The target was a putative bacterial transcriptional regulator with C-terminal CBS domains, possibly represented here by a single domain.

Target sequence: MSIAFEKLKARLLANPKVKAEYDALAPEFEIAAELLRARLRAGLSQAELAARMGTSQSTIARLENGQTLPSTKTLLRFAEATGSKMHVRLSAA

Starting antibody Fv, numbered sequentially along each chain: VH: QVQLVQSGAEVKKPGASVKVSCKASGYDFDKYSMHWVRQAPGQGLEWIGKIQPDFGIAHFNQKFEDRATLTVDRSTSTVYMELSSLRSEDTAVYYCAKMDPVGGDYWGQGTTVTVSS VL: DIQMTQSPSSLSASVGDRVTITCRTSGNNKFGFAWYQQKPGKAPKLLIYNIDKLADAVPSRFSGSGSGTDYTLTISSLQPEDFATYYCQHDWLPPSTFGGGTKVEIK

Structure prediction before any mutation:
């Protein structure tokens, strides 16, 4: 299974608000892009993922749109439900 | 109310292709995956693949990956399944299904595809 | 691909019996394991999703359990409408796979 990352990125960046936040390197939108990619790689709808996580489809939508910054607990649950591994790196500015 | 309406029965010769449509109504089409499952006469269920309509991303059973195509038309809420290079063992009833882990599942009526020489 | 071994392939039972159907997978599973019921000439109907969650409008006599590679569907007191073929499904990550089916017949 493979995902065309450039196609996914282009679709997200077609939204002017998403593009502006991405250009500003906002963590919410970087995380949102990774979450969306993980869900699509796992072949899940938002509703299917919500059921696995014990949450609502609208919560998944808000996370994937960058409207909220997820907790580490939420990221771990998202990773488990999508069969992903979470790696965190803080780099010098 | 959720409805999935499939195109009609098809009779094909070996080596041909078939394209089955599944028109969805009664729910937000972009929010749910559409699965395709087939059942040959007297046999069990066989998963073909699924598509996420919002991005058109599809996943397939390895057996079908080089012969099957899933596409969407979001303006008509319709999913298409195309299977190429047909063989007699592709004779089956083909179902589309909206699988919703909380609200229950919904299945199309099935489309019989017969492959014979 | 995950292989699914569903057993038994058929069984005979009486109304009121406790019926147990098993599936063994070739790989571990954490989510998405499901059970379906199918009657002749009809599309399948979801009974259990995510291993042990009852689908909408499914009677409480149906239950699912399991972890890792071993999964079970139980019907606590078989009813006349429960005579059907049952399928397990592995659906954590693509590709998804169905078991071979278990036909439950009237004794």
């Amino acid at each position: 299974m493979s995902i065309a990352f450039e196609k996914l990125k282009a679709r997200l960046l077609a939204n002017p608000k998403v593009k502006a936040e991405y250009d500003a390197l906002a963590p919410e939108f970087e995380i949102a892009a990774e979450l969306l990619r993980a869900r699509l790689r796992a072949g899940l709808s938002q509703a299917e993922l919500a059921a696995r996580m014990g949450t609502s489809q609208s919560t998944i939508a808000r996370l994937e749109n960058g409207q909220t910054l997820p907790s580490t607990k939420t990221l771990l649950r998202f990773a488990e439900a999508t069969g992903s591994k979470m790696h965190v790196r803080l780099s010098a500015a | 109310q959720v409805q999935l309406v499939q195109s009609g029965a098809e009779v094909k010769k070996p080596g041909a292709s078939v394209k089955v449509s599944c028109k969805a109504s009664g729910y937000d089409f972009d929010k749910y995956s559409m699965h395709w499952v087939r059942q040959a006469p007297g046999q069990g269920l066989e998963w073909i693949g699924k598509i996420q309509p919002d991005f058109g991303i599809a996943h397939f059973n390895q057996k079908f990956e080089d012969r099957a195509t899933l596409t969407v038309d979001r303006s008509t809420s319709t999913v298409y399944m195309e299977l190429s290079s047909l063989r007699s063992e592709d004779t089956a009833v083909y179902y589309c299904a909206k699988m919703d882990p909380v609200g229950g599942d919904y299945w199309g009526q099935g489309t019989t595809v017969t492959v014979s020489s | 691909d995950i292989q699914m071994t569903q057993s038994p392939s058929s069984l005979s039972a009486s109304v009121g019996d406790r019926v147990t159907i098993t599936c063994r997978t070739s790989g571990n599973n954490k989510f998405g394991f499901a059970w379906y019921q199918q009657k002749p000439g009809k599309a399948p109907k979801l009974l259990i999703y995510n291993i042990d969650k009852l689908a909408d409008a499914v009677p409480s006599r149906f239950s699912g359990s399991g972890s890792g590679t071993d999964y079970t569907l139980t019907i606590s007191s078989l009813q006349p409408e429960d005579f059907a073929t049952y399928y397990c499904q592995h659906d954590w990550l693509p590709p998804s796979t169905f078991g071979g089916g278990t036909k439950v017949e009237i004794k």

The site centred on the target's Gly43–Ser45 loop and its flanking helices, extending to Glu80–Gly83. Initially, heavy-chain Ser33, His35 and Lys50 converged on target Glu48, while the light chain met Ala42, Arg52, Glu80 and Ala81. All structures and outcomes were computed, and none was confirmed by experiment.

## Trial 1: heavy-chain 59 and light-chain 31

Heavy-chain His59Asp with light-chain Phe31Leu ranked lower than the starting design. His59, in CDR-H2, had rested against target Met1, and Phe31, in CDR-L1, against target Arg52, Glu80 and Ala81. Leucine offers less surface than the ring, but the variant could not be placed reliably, so the cause remained uncertain.

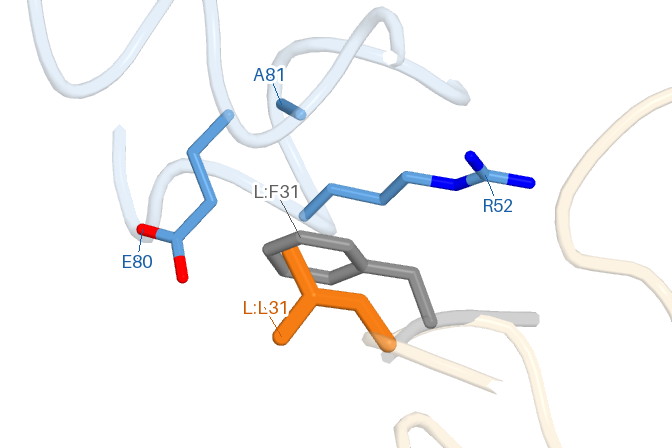
Light-chain Phe31Leu beside target Arg52, Glu80 and Ala81, with the old side chain gray, the new one orange and target residues blue. The close-ups each come from a single predicted structure, whose polar contacts are dashed; only those that persist from model to model count as bonds in the text.

## Trial 2: heavy-chain 33 and light-chain 32

Heavy-chain Ser33Asp and light-chain Gly32Ile produced a large predicted loss. Ser33, in CDR-H1, had hydrogen-bonded to target Glu48, and Gly32 had grazed target Arg52. No dependable complex emerged. Aspartate may have repelled Glu48, or isoleucine may have crowded a space previously free of any side chain.

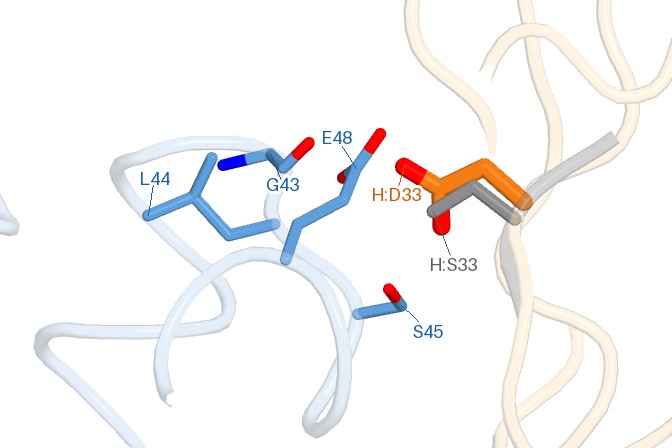
Heavy-chain Ser33Asp with target Gly43, Leu44, Ser45 and Glu48.

## Trial 3: heavy-chain 59 and light-chain 31

The predicted effect of heavy-chain His59Thr with light-chain Phe31Asp was negative. The rings that had met target Met1 and the Arg52–Glu80–Ala81 patch were both removed, and the new arrangement was unresolved. Aspartate could in principle pair with Arg52, but would also risk repulsion from Glu80.

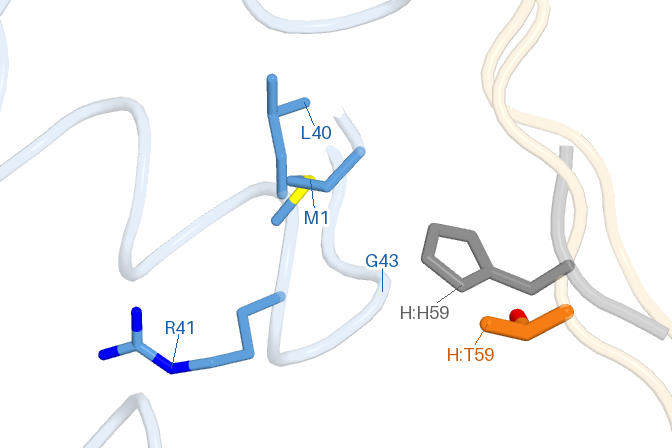
Heavy-chain His59Thr with target Met1, Leu40, Arg41 and Gly43.

## Trial 4: heavy-chain 33 and 100

Heavy-chain Ser33Gly and Asp100Ala were predicted to be advantageous, and the variant became the current lead. Gly33 hydrogen-bonded to target Glu48 through its backbone, in place of the serine's bond. Position 100, in CDR-H3, had no persistent target contact before or after.

New hydrogen bonds joined the heavy-chain Lys31 backbone to target Ser45, heavy-chain Gln52 to the target Gly43 backbone, and light-chain Trp92 to the target Glu80 backbone. Heavy-chain Phe55 left target Leu8, and an unfavorable proximity between heavy-chain Arg74 and target Arg11 disappeared. Glycine may have allowed a closer fit, and alanine may have eased repulsion from Glu48, but their contributions could not be separated.

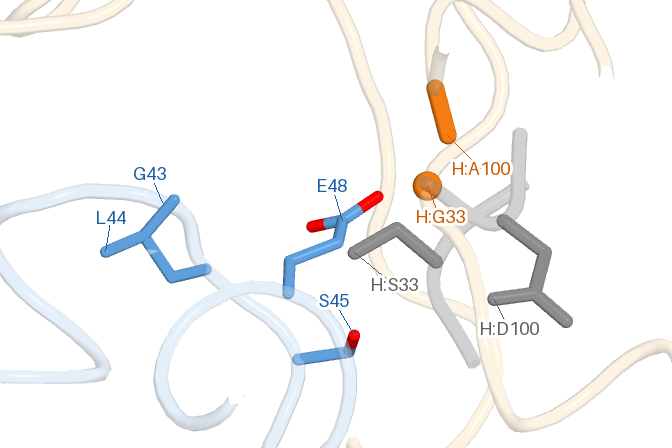
Heavy-chain Ser33Gly and Asp100Ala with target Gly43, Leu44, Ser45 and Glu48.

## Trial 5: light-chain 31 and 92

With light-chain Phe31Tyr and Trp92Asp, the antibody was predicted to bind worse than the current lead. Tyr31 still lay against target Arg52 and Ala81, but no longer Glu80. In CDR-L3, Asp92 kept the backbone hydrogen bond to Arg52 and added a salt bridge to it, while losing tryptophan's bond to the Glu80 backbone and its packing on target Gly83. The new charge pair apparently did not compensate for the reduced coverage of this region.

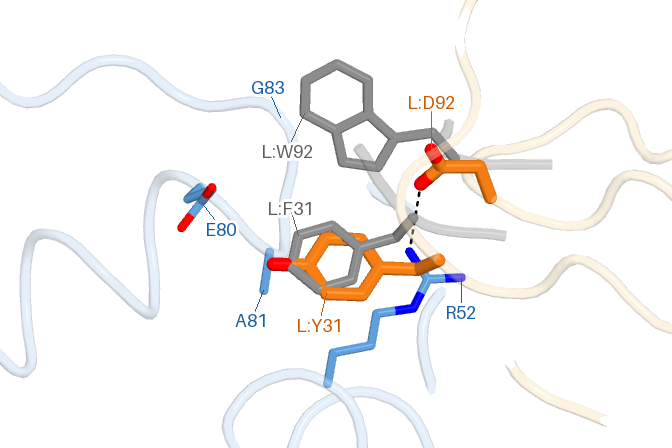
Light-chain Phe31Tyr and Trp92Asp with target Arg52, Glu80, Ala81 and Gly83.

## Trial 6: heavy-chain 32 and light-chain 31

Heavy-chain Tyr32Ile with light-chain Phe31Leu was predicted to be damaging. Tyr32 had packed against target Glu48, whereas isoleucine only brushed Ser45 and Glu48. Leu31 made no lasting contact in place of phenylalanine's. Light-chain Trp92 gained packing on target Arg52, but hydrogen bonds from light-chain Asp91 to Arg52 and from Trp92 to target Glu80 were lost, suggesting a wider loosening of the light-chain interface.

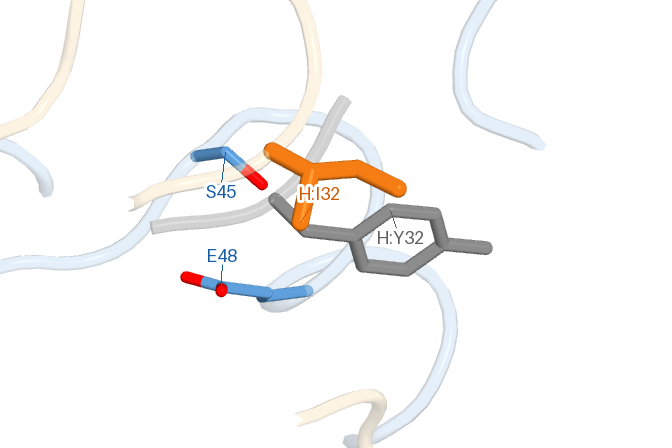
Heavy-chain Tyr32Ile with target Ser45 and Glu48.

## Trial 7: heavy-chain 32 and light-chain 30

A predicted loss followed heavy-chain Tyr32His and light-chain Lys30Arg. Histidine gave up the packing on target Glu48 and only skimmed Ser45 and Ala47. Arg30, in CDR-L1, reproduced lysine's packing and salt bridge with target Glu80. The reduced contact at position 32 was the visible difference, although an effect of arginine's bulkier head could not be excluded.

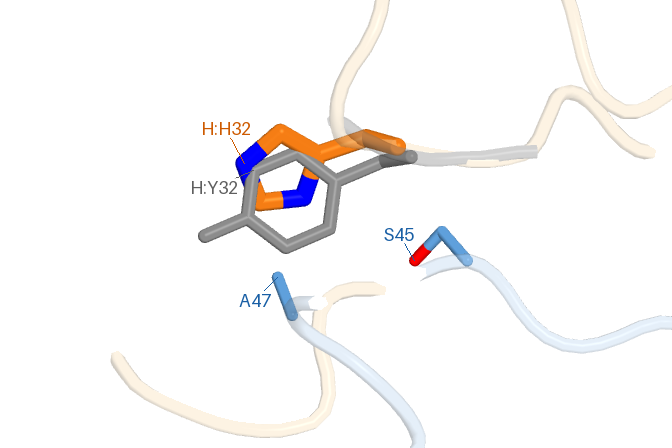
Heavy-chain Tyr32His with target Ser45 and Ala47, the old binder superimposed on the new pose.

## Trial 8: heavy-chain 32 and 55

Heavy-chain Tyr32Arg and Phe55Gly were predicted to be tolerated, leaving the current lead in place. Arg32 made only glancing contact with target Ser45 and Glu48, and glycine abandoned the CDR-H2 ring's hydrophobic packing on target Leu36 and Leu40. The contacts did not explain the level outcome, but it suggested that neither ring was indispensable.

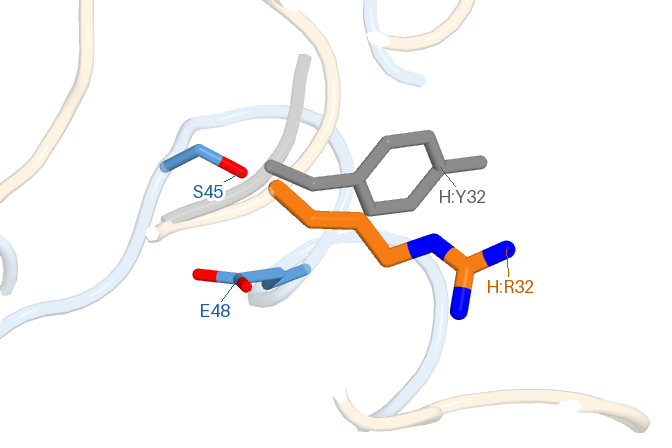
Heavy-chain Tyr32Arg with target Ser45 and Glu48.

## Trial 9: light-chain 31 and 91

Light-chain Phe31Ile with Asp91Ala ranked far lower. Both original residues had engaged target Arg52, Phe31 by packing and Asp91, in CDR-L3, through its backbone. Alanine could still supply that backbone bond, so any harm from it may have involved loop shape or the loss of negative charge near Arg52. Without a credible model of the complex, this remained conjecture.

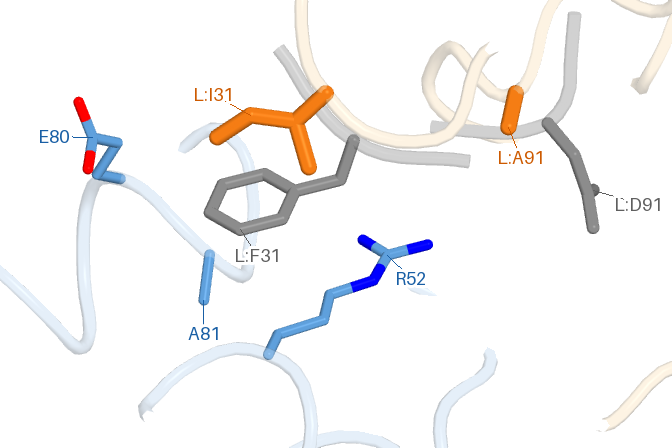
Light-chain Phe31Ile and Asp91Ala with target Arg52, Glu80 and Ala81, the variant superimposed on the earlier design's pose.

## Trial 10: light-chain 30 and 94

For light-chain Lys30Arg and Pro94Asn, the predicted effect was negative. Arginine again preserved the contacts with target Glu80. Asn94 exchanged proline's packing on target Ala42 for a hydrogen bond to its backbone, and neighbouring light-chain Leu93 also lost Ala42. A small nonpolar patch may have been better served by the rigid proline, though Arg30 could have shared in the loss.

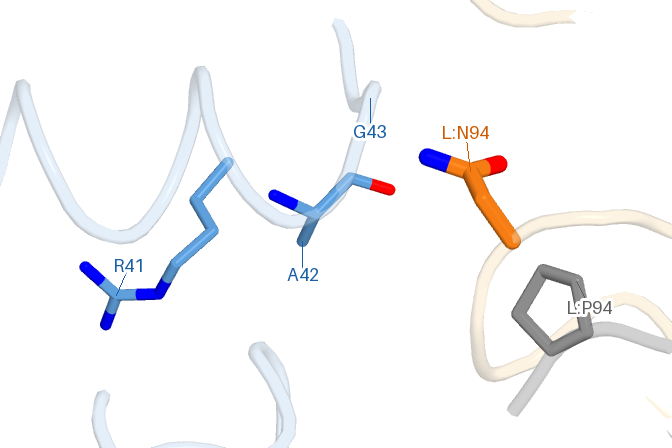
Light-chain Pro94Asn with target Arg41, Ala42 and Gly43.

## Trial 11: heavy-chain 33 and light-chain 30

Heavy-chain Gly33Arg and light-chain Lys30Tyr were predicted to be severely damaging, and the binder's placement became uncertain. Tyrosine could not retain lysine's salt bridge to target Glu80. Arginine was complementary in charge to target Glu48, but probably too large where glycine's backbone had approached closely enough to bond.

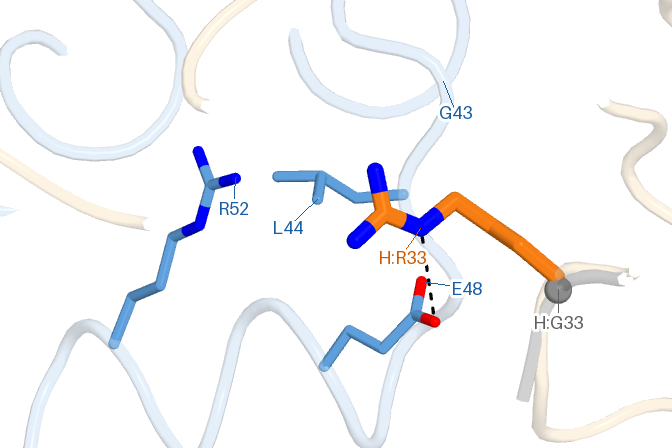
Heavy-chain Gly33Arg with target Gly43, Leu44, Glu48 and Arg52.

## Trial 12: light-chain 31 and 93

The variant carrying light-chain Phe31Leu and Leu93Glu was predicted to bind far worse. Leu31 again failed to engage the target. Glu93 kept the contact with target Gly83 but lost Ala42. Light-chain Lys30 parted from target Glu80, and light-chain Trp92 exchanged packing on Gly83 for Arg52. Placing a carboxylate against a largely nonpolar surface may have compounded the loss of the ring.

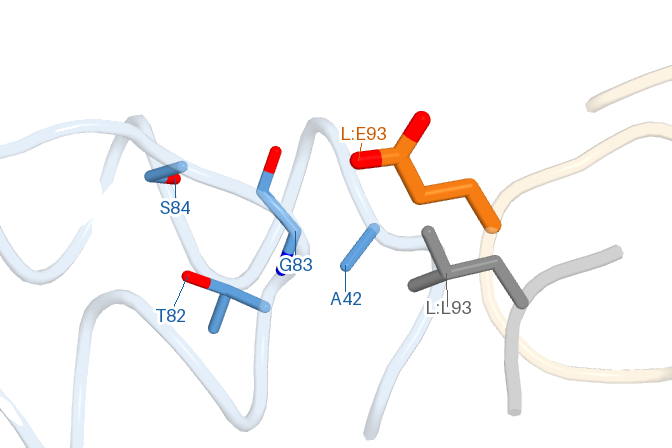
Light-chain Leu93Glu with target Ala42, Thr82, Gly83 and Ser84.

## Trial 13: heavy-chain 32 and 55

Heavy-chain Tyr32Phe with Phe55Leu left the ranking essentially unchanged, and was not retained. Phe32 packed on target Glu48 as tyrosine had, implying little need for the hydroxyl. Leu55 kept target Leu40 and released Leu36, consistent with the earlier tolerance of glycine there.

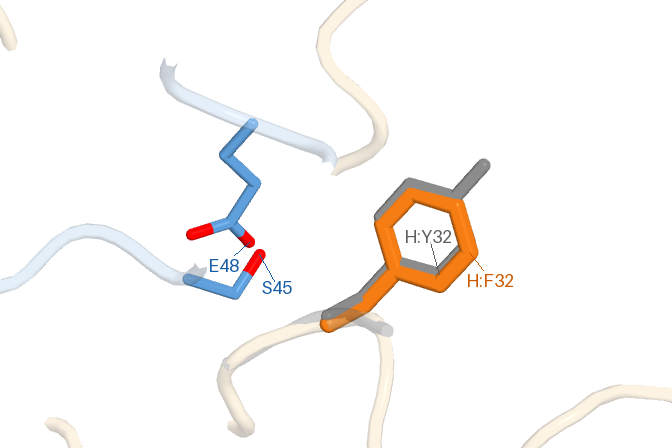
Heavy-chain Tyr32Phe with target Ser45 and Glu48.

## Trial 14: light-chain 31 and 93

Light-chain Phe31Gln and Leu93Val had a neutral predicted effect, so the current lead stood. Gln31 replaced the ring's packing with a hydrogen bond to target Glu80, while Val93 retained target Ala42 and met Thr82 instead of Gly83. Light-chain Lys30 lost its salt bridge, but light-chain Trp92 gained packing on target Arg52 and Ala81. These new contacts may have offset the losses, suggesting that the patch could be covered in more than one way.

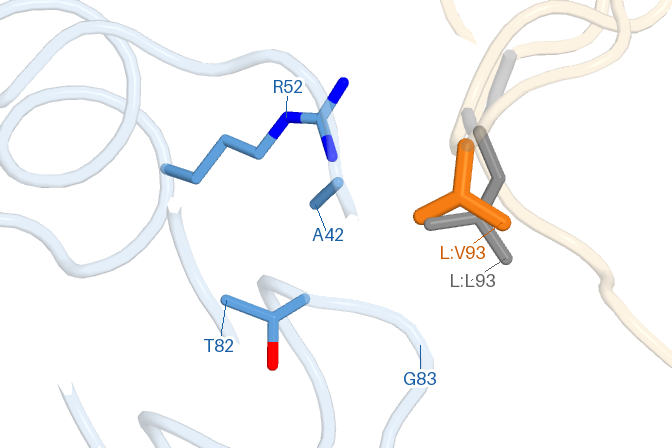
Light-chain Leu93Val with target Ala42, Arg52, Thr82 and Gly83.

## Trial 15: heavy-chain 30 and 52

Heavy-chain Asp30Glu and Gln52Ile gave a predicted gain and were carried forward. Asp30 had only grazed target Ser45, and Glu30 made no sustained contact. In CDR-H2, Gln52 had hydrogen-bonded to target Glu48 and the backbones of Gly43 and Ser45. Isoleucine surrendered these bonds, kept the packing on Gly43 and Leu44, and reached Leu40.

Heavy-chain Pro53 now met Ser45 and heavy-chain Asp54 met Leu40, while heavy-chain Phe55 left target Leu36. Burying a hydrophobic side chain against the leucines plausibly outweighed the lost hydrogen bonds, although Glu30 may have contributed indirectly.

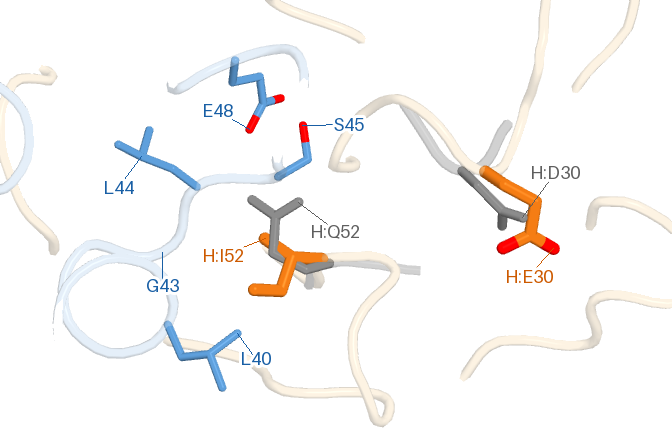
Heavy-chain Gln52Ile and Asp30Glu with target Leu40, Gly43, Leu44, Ser45 and Glu48.

## The final design and the target's preferences

The best design came from trial 15 and carried heavy-chain Asp30Glu, Ser33Gly, Gln52Ile and Asp100Ala, with the light chain unchanged. It ranked far higher than the starting design, and its predicted interface was moderately confident.

Final sequence: VH: QVQLVQSGAEVKKPGASVKVSCKASGYDFEKYGMHWVRQAPGQGLEWIGKIIPDFGIAHFNQKFEDRATLTVDRSTSTVYMELSSLRSEDTAVYYCAKMAPVGGDYWGQGTTVTVSS VL: DIQMTQSPSSLSASVGDRVTITCRTSGNNKFGFAWYQQKPGKAPKLLIYNIDKLADAVPSRFSGSGSGTDYTLTISSLQPEDFATYYCQHDWLPPSTFGGGTKVEIK

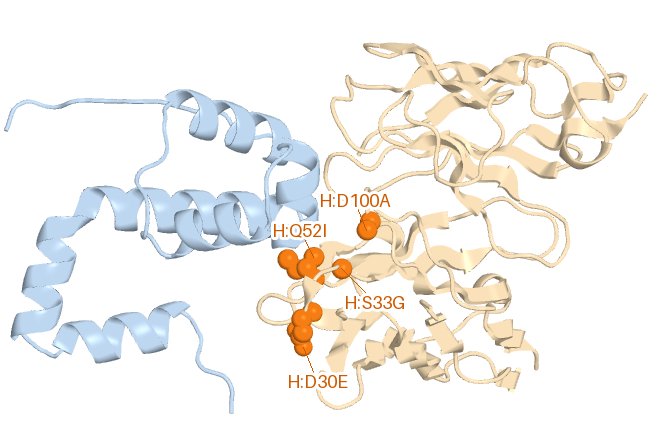
The final complex, with the target pale blue, the binder pale orange and side chains differing from the start shown as orange spheres.

Because mutations came in pairs, individual preferences remained inferences. In the heavy chain, the predictions favored glycine at 33, presenting its backbone to target Glu48, and hydrophobic isoleucine at 52, against target Leu40, Gly43 and Leu44. Alanine at 100 accompanied the first gain. Heavy-chain Lys50 and Asp54 formed salt bridges with target Glu48 and Arg39 but were never varied, while position 55 accepted much smaller residues.

In the light chain, the predictions favored keeping Phe31 against target Arg52, Glu80 and Ala81, with glutamine a tolerated alternative alongside Val93. They also supported Lys30 near Glu80, Asp91 and Trp92 at Arg52, and nonpolar residues at 93 and 94 over target Ala42. The changes to avoid, on these predictions, were charged or bulky residues at heavy-chain 33, aliphatic replacements for light-chain Phe31, and acidic side chains at light-chain 31, 92 or 93.